# Swapping side chains on a minibinder against an HPt domain

A phenylalanine lay among leucines and a valine on the helical surface of the target, an HPt domain-containing protein from Alteromonadales. Acidic residues bordered this greasy patch, and a stretch rich in serine ran alongside it. The binder was a 65-residue miniprotein. All structures here were modelled, so every effect on binding should be read as a prediction, not a measurement.

Target sequence: MINYSTIEQLKSDVGNELAVELLKTFINESKKTIDILINTQNLSEIEISAHSLKSSAYSFGASGLGDTCNSIESIVKIEHSADELNSLLKIADEQSAETFKQLESIIQNI

Starting binder: SARDALKIYLETILKYIEEKGGFSKEGVLSFVESQFQIADGGLGVYEDPELNSLVEEIVEALDNQ

Predicted starting complex, target first:
């Protein structure tokens, strides 16, 4: 899910060309963070990566991805099953791919 | 990290202001402030000398465009 009003505010604040570059930067950095998030066995790295991705995702209108990252950040702080965490990590991976595709489409039409 | 992403966004903003000009000072600084608020989360971004130096450069670039 994309929050389009957040993207309109970005374009209004910084202009279309800089908005495109910032969105491209978000996609590139978020791909790196997703790779860390899904390939680490370290719960502390999962928490840090999920928090980082949550923060930037909301900032750039990736609200669905932000919500999933918030759930991951929250669950690793408490007692959880490996199946529960791995299910959320799989959702984040799949959702991020769809999110990046949607943002790339939005960028093309700016 | 949220801090590392903030630095990259500030560097991108500074580069574009310096290369092109014509940016809204109020708009750019509103966006910068929102990014600091989002990244703050106990990371000390408001006290980070490198990030503060980038913001000072952005302000100067906006004032001189």

In the starting model, the binder's first helix laid Y9, I13 and Y16 against the target, while its K20 formed a salt bridge with target E17. Its second helix supplied F31, Q35 and I38, and F23 reached over from the loop between them. Each mutant was made from the best design so far, called the baseline, and compared with it.

## F31D/I38V

The modelled interaction became much weaker with F31D/I38V. On the binder's second helix, F31 had nestled against target L10, V14, L22 and F60, and I38 had rested on target S55. The mutant could not be placed reliably on the target. Putting a small, charged aspartate into a hydrophobic patch was the likelier problem, although the two swaps were not tested separately.

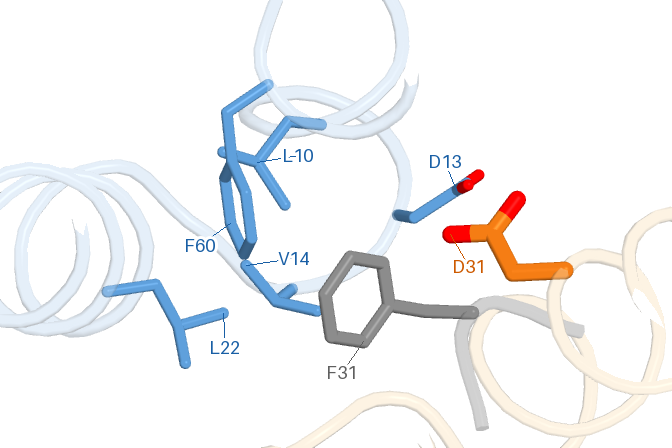
F31D, with the old side chain in gray, the new one in orange, and target L10, D13, V14, L22 and F60 in blue. The close-ups each come from a single predicted structure, whose polar contacts are dashed; the text counts only contacts that most of the models share.

## I13Y/Y16E

Pairing I13Y with Y16E greatly weakened the modelled interaction. In the first helix, binder I13 had touched target L18 and L22, while binder Y16 had lain across target E17, L18 and E21. No trustworthy arrangement emerged for the mutant. A bulky tyrosine may have crowded the leucines, or the added negative charge may have contributed; this mutant alone could not distinguish them.

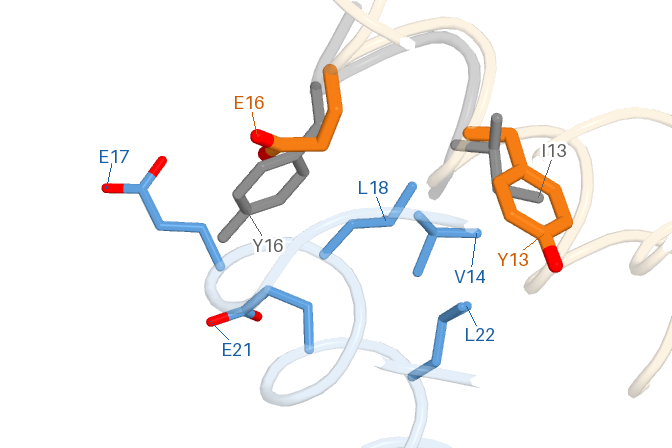
I13Y/Y16E beside target V14, E17, L18, E21 and L22.

## S24Y

S24Y left the modelled interaction about the same. The serine in the binder's loop had only grazed target D13, and the much larger tyrosine did no more. Binder V28 picked up a contact with target V14 without evident benefit, so the starting design remained the baseline.

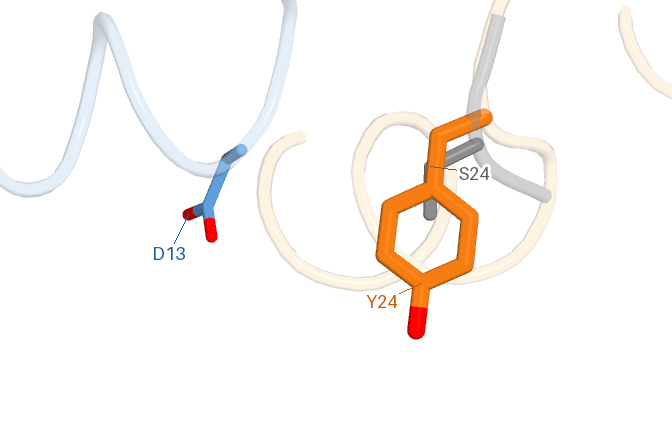
S24Y near target D13.

## T12V

With T12V, the modelled interaction grew stronger. Threonine, in the binder's first helix, had made only glancing contact with target L18, E21, L22 and T25, whereas valine settled against L22. The two side chains have nearly the same shape, but valine carries a methyl group in place of the hydroxyl, which probably suited the neighbouring leucine better. T12V was carried into the baseline.

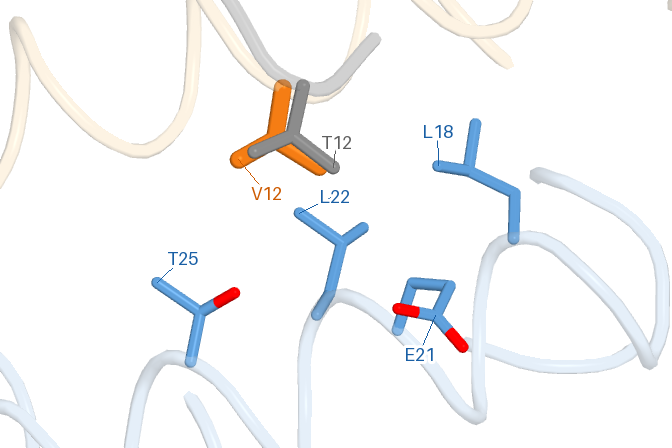
T12V with target L18, E21, L22 and T25.

## V12H

Changing the same position again, V12H made the modelled interaction far weaker. Histidine formed hydrogen bonds with target E21 and T25, but it gave up valine's packing against target L22, and binder Y9 lost its contact with that leucine too. Polar groups must shed water to pair up, so the new bonds may have repaid little of the lost hydrophobic contact. Valine stayed.

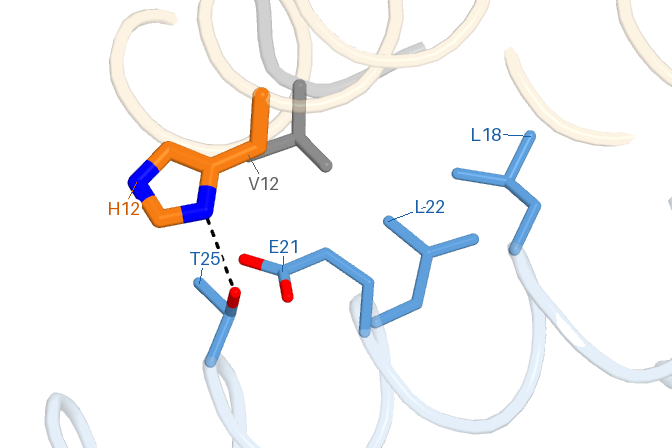
V12H with target L18, E21, L22 and T25.

## G27R/V28K

G27R/V28K sharply weakened the modelled interaction. Early in the binder's second helix, G27 had just brushed target D13 and V14, and the backbone of V28 had hydrogen-bonded to the backbone of D13. Positive charges near an aspartate might seem attractive, yet the mutant had no dependable docked position. Perhaps the long side chains could not fit where the backbones approached so closely, though neither swap could be singled out.

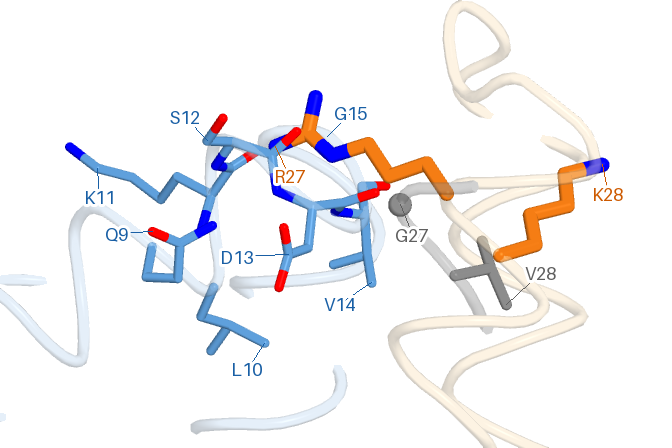
G27R/V28K laid onto the baseline's pose, beside the target stretch from Q9 to G15.

## A2P

A2P made no appreciable difference to the modelled interaction. At the start of the binder's first helix, alanine had skimmed target H51, S52 and S55, and proline made firmer contact with S52. Proline is often tolerated in a helix's first turn, which may explain why it did no harm. The swap was not kept.

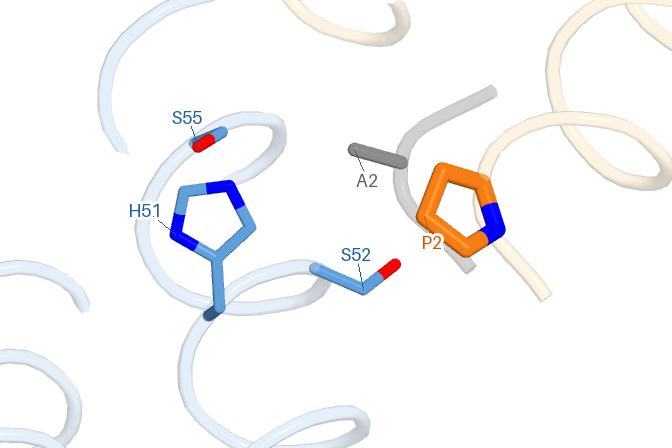
A2P near target H51, S52 and S55.

## Y9F

The modelled interaction held steady after Y9F. Like the tyrosine before it in the binder's first helix, phenylalanine lay against target L22, T25, F26 and F60. Since the swap removed only the hydroxyl, that group seemed to contribute little. The baseline retained Y9.

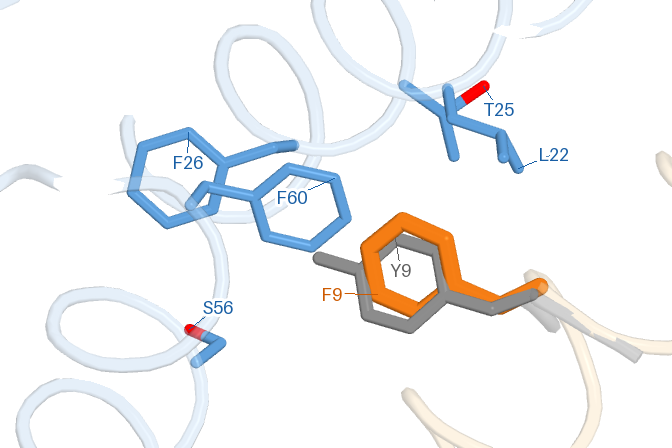
Y9F among target L22, T25, F26, S56 and F60.

## I13E/I38S

A much weaker modelled interaction followed I13E/I38S. In the baseline, binder I13 had leaned on target L22, and binder I38 on target S55 and S59. With a nonpolar side chain on each helix replaced by a charged or polar one, the binder's placement became uncertain. Lost packing was a plausible cause, but the share due to each swap remained unknown.

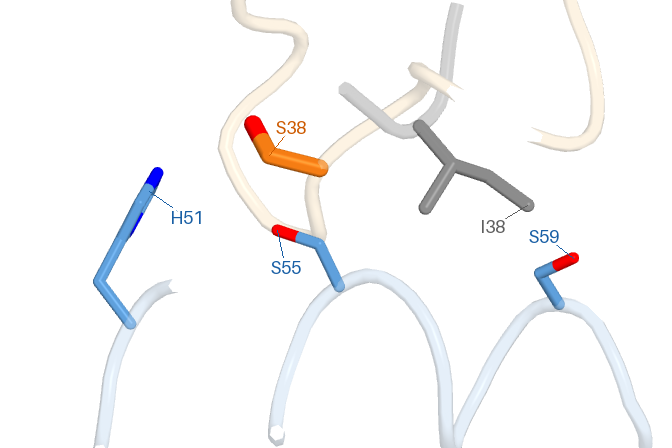
The I38S swap, with the mutant laid onto the baseline's pose, near target H51, S55 and S59.

## S1D/A2L

S1D/A2L, at the binder's N-terminus, left the modelled interaction far weaker. The backbone of binder S1 had hydrogen-bonded to target S52, and binder A2 had sat at the fringe of target H51, S52 and S55. No convincing complex was predicted for the mutant. Added charge or bulk may have disturbed this end, but such light contacts did not readily explain so large a loss.

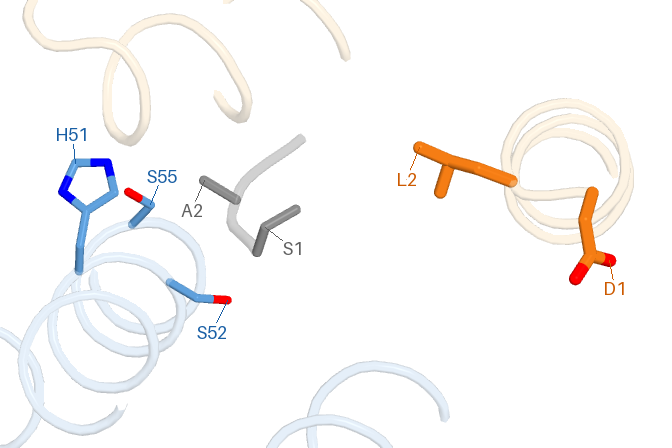
S1D/A2L superimposed on the baseline's pose, with target H51, S52 and S55.

## A39F

A39F made the modelled interaction much stronger. Alanine, in the binder's second helix, had made no consistent contact with the target. Phenylalanine packed against target S55 and S56 and gained a backbone hydrogen bond with target H51; elsewhere, binder F31 added contact with target D13.

Serines are polar, but they are also small, and they probably left room for a broad ring to cover surface that alanine could not reach. A39F joined T12V in the baseline.

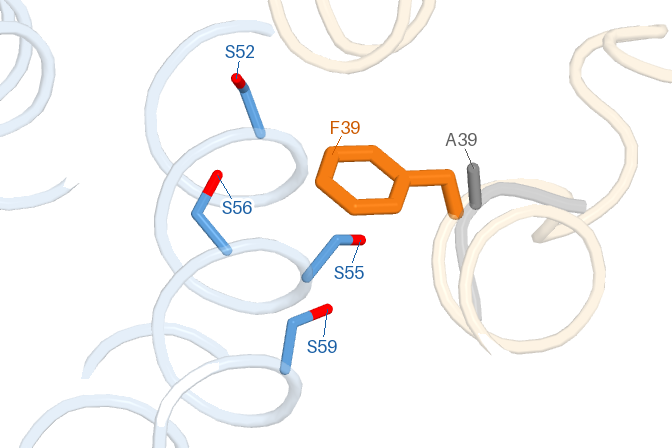
A39F with target S52, S55, S56 and S59.

## D40L

One position along, D40L left the modelled interaction essentially unchanged. The binder's aspartate had scarcely reached target H51, and leucine found no lasting contact at all. Extra hydrophobic bulk apparently offered nothing without a surface to meet, and D40 stayed.

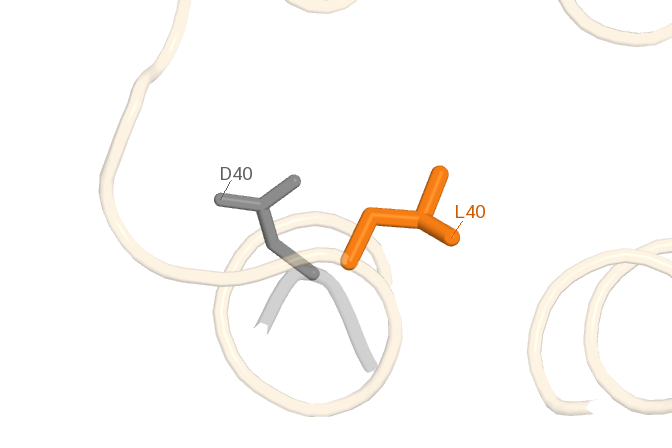
D40L, with no target residue close enough to be drawn.

## Y16V

After Y16V, the modelled interaction was about as strong as before. In the current baseline, binder Y16 had lain along target E17, L18 and E21 and hydrogen-bonded to E21. Valine kept only the packing with L18 and E21. Meanwhile, binder V28 gained contact with target V14, and binder F31 lost it with target D13. Neither the ring nor its hydrogen bond appeared essential, but the swap was not adopted.

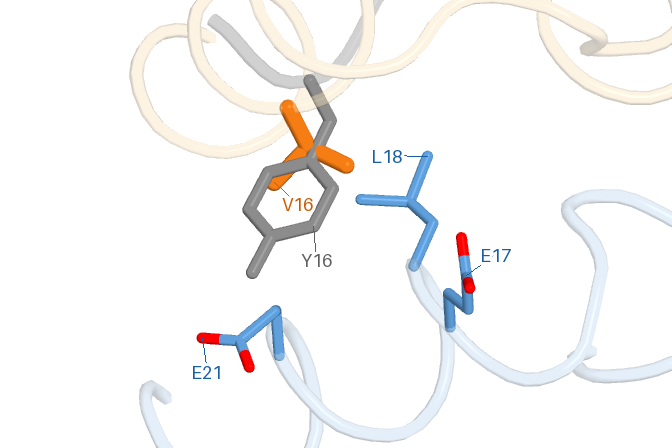
Y16V beside target E17, L18 and E21.

## Y16E

On its own, Y16E neither strengthened nor weakened the modelled interaction noticeably. Glutamate lost the tyrosine's hydrogen bond and its contact with target E17, but still touched target L18 and E21, despite the nearby like charge of E21. Binder A2 also gained contact with target S52. Water may have screened the repulsion.

This tolerance pointed to I13Y, or the combination, as the trouble in I13Y/Y16E, although the baseline had changed in between. Y16 was retained.

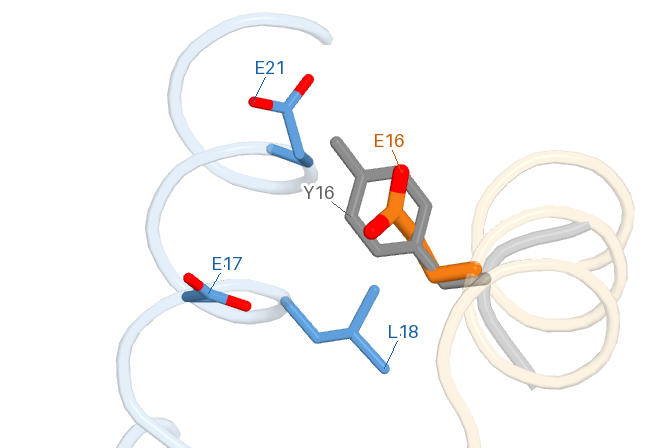
Y16E beside target E17, L18 and E21.

## Y9M

The modelled interaction weakened greatly with Y9M. Methionine reached the same target residues as tyrosine: L22, T25, F26 and F60. However, binder V12 lost its packing with target L22 and binder F31 with target D13, while binder A5 gained contact with target E29.

Because phenylalanine had been tolerated here, a rigid, flat ring probably filled the site and supported its neighbours in a way that flexible methionine could not. The swap was discarded.

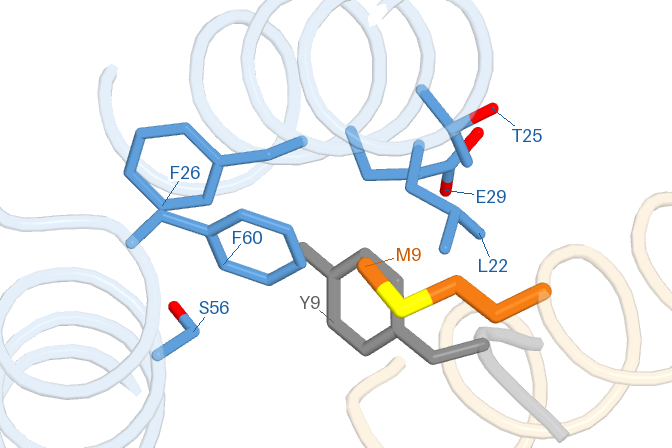
Y9M among target L22, T25, F26, E29, S56 and F60.

## F23V/V45L

Together, the loop swaps F23V/V45L strengthened the modelled interaction. Binder F23 had rested on target L18, whereas valine only grazed target V14 and L18. Binder position 45 had no steady contact with the target before or after.

Elsewhere, binder Y16 gained a hydrogen bond to target E17 and stopped packing against target E21. Binder V28 gained contact with target V14, and binder F31 lost it with target D13. The binder may have settled a little differently, but these contacts gave no clear explanation, and neither swap could be credited alone. Both entered the baseline.

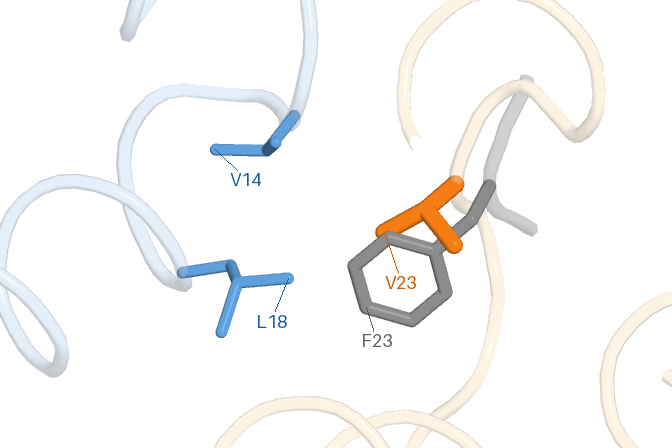
The F23V swap near target V14 and L18.

## I8L

I8L produced little change in the modelled interaction. Isoleucine, in the binder's first helix, had touched target E29, and leucine reached target T25 as well. These equally sized nonpolar side chains seemed interchangeable here, and I8 stayed.

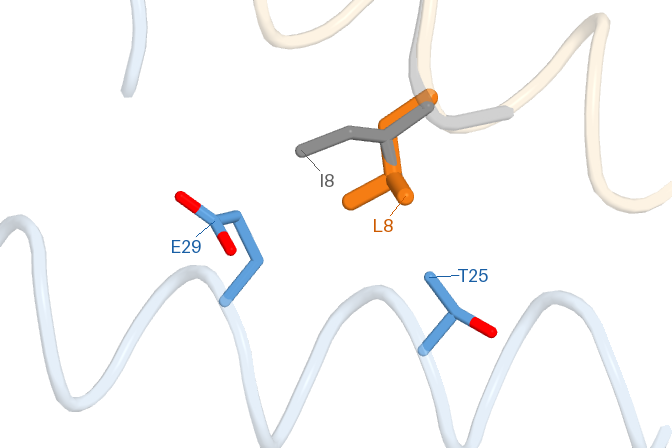
I8L with target T25 and E29.

## The resulting design

The best design overall carried T12V/F23V/A39F/V45L. Its modelled interaction was much stronger than that of the starting binder, and its interface was predicted with confidence.

Final binder: SARDALKIYLEVILKYIEEKGGVSKEGVLSFVESQFQIFDGGLGLYEDPELNSLVEEIVEALDNQ

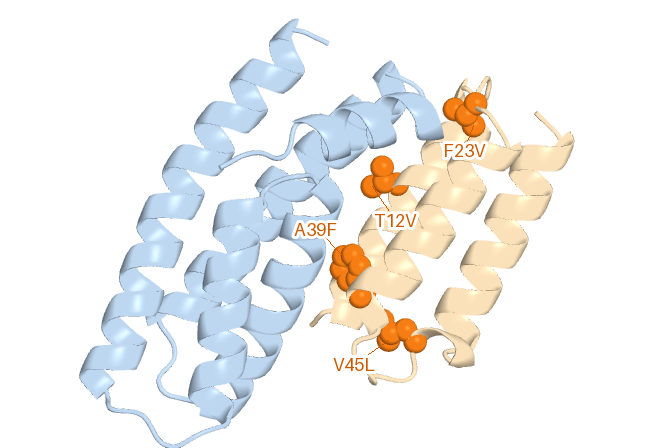
The whole final complex, with the target in pale blue, the binder in pale orange and the side chains that differ from the start as orange spheres.

## What this target wanted from a binder

The predictions favored a hydrophobic core over target L22 and F60, built from binder positions 9, 12, 13 and 31. Position 9 did best with an aromatic ring, either tyrosine or phenylalanine, and position 12 with nonpolar valine over threonine or histidine. Keeping I13 and F31 also appeared important, although both were changed only in double mutants. At the target's serine-rich stretch, the models strongly favored phenylalanine at binder position 39, alongside I38.

Around that core, the final model held polar links from binder S1 to target S52, binder Y16 and K20 to target E17, binder Q35 to target S59, and the backbone of binder V28 to that of target D13. Most were never tested alone. Binder position 16 accepted quite different side chains, swaps at 8, 24 and 40 changed little, and V23 with L45 was favored as a pair.

The predictions argued against putting charged or strongly polar side chains into the core, even for new hydrogen bonds, and against replacing the ring at binder position 9 with methionine. They also disfavored the paired swaps that added bulk and charge at binder positions 1 and 2 or 27 and 28, where the backbone ran close to the target.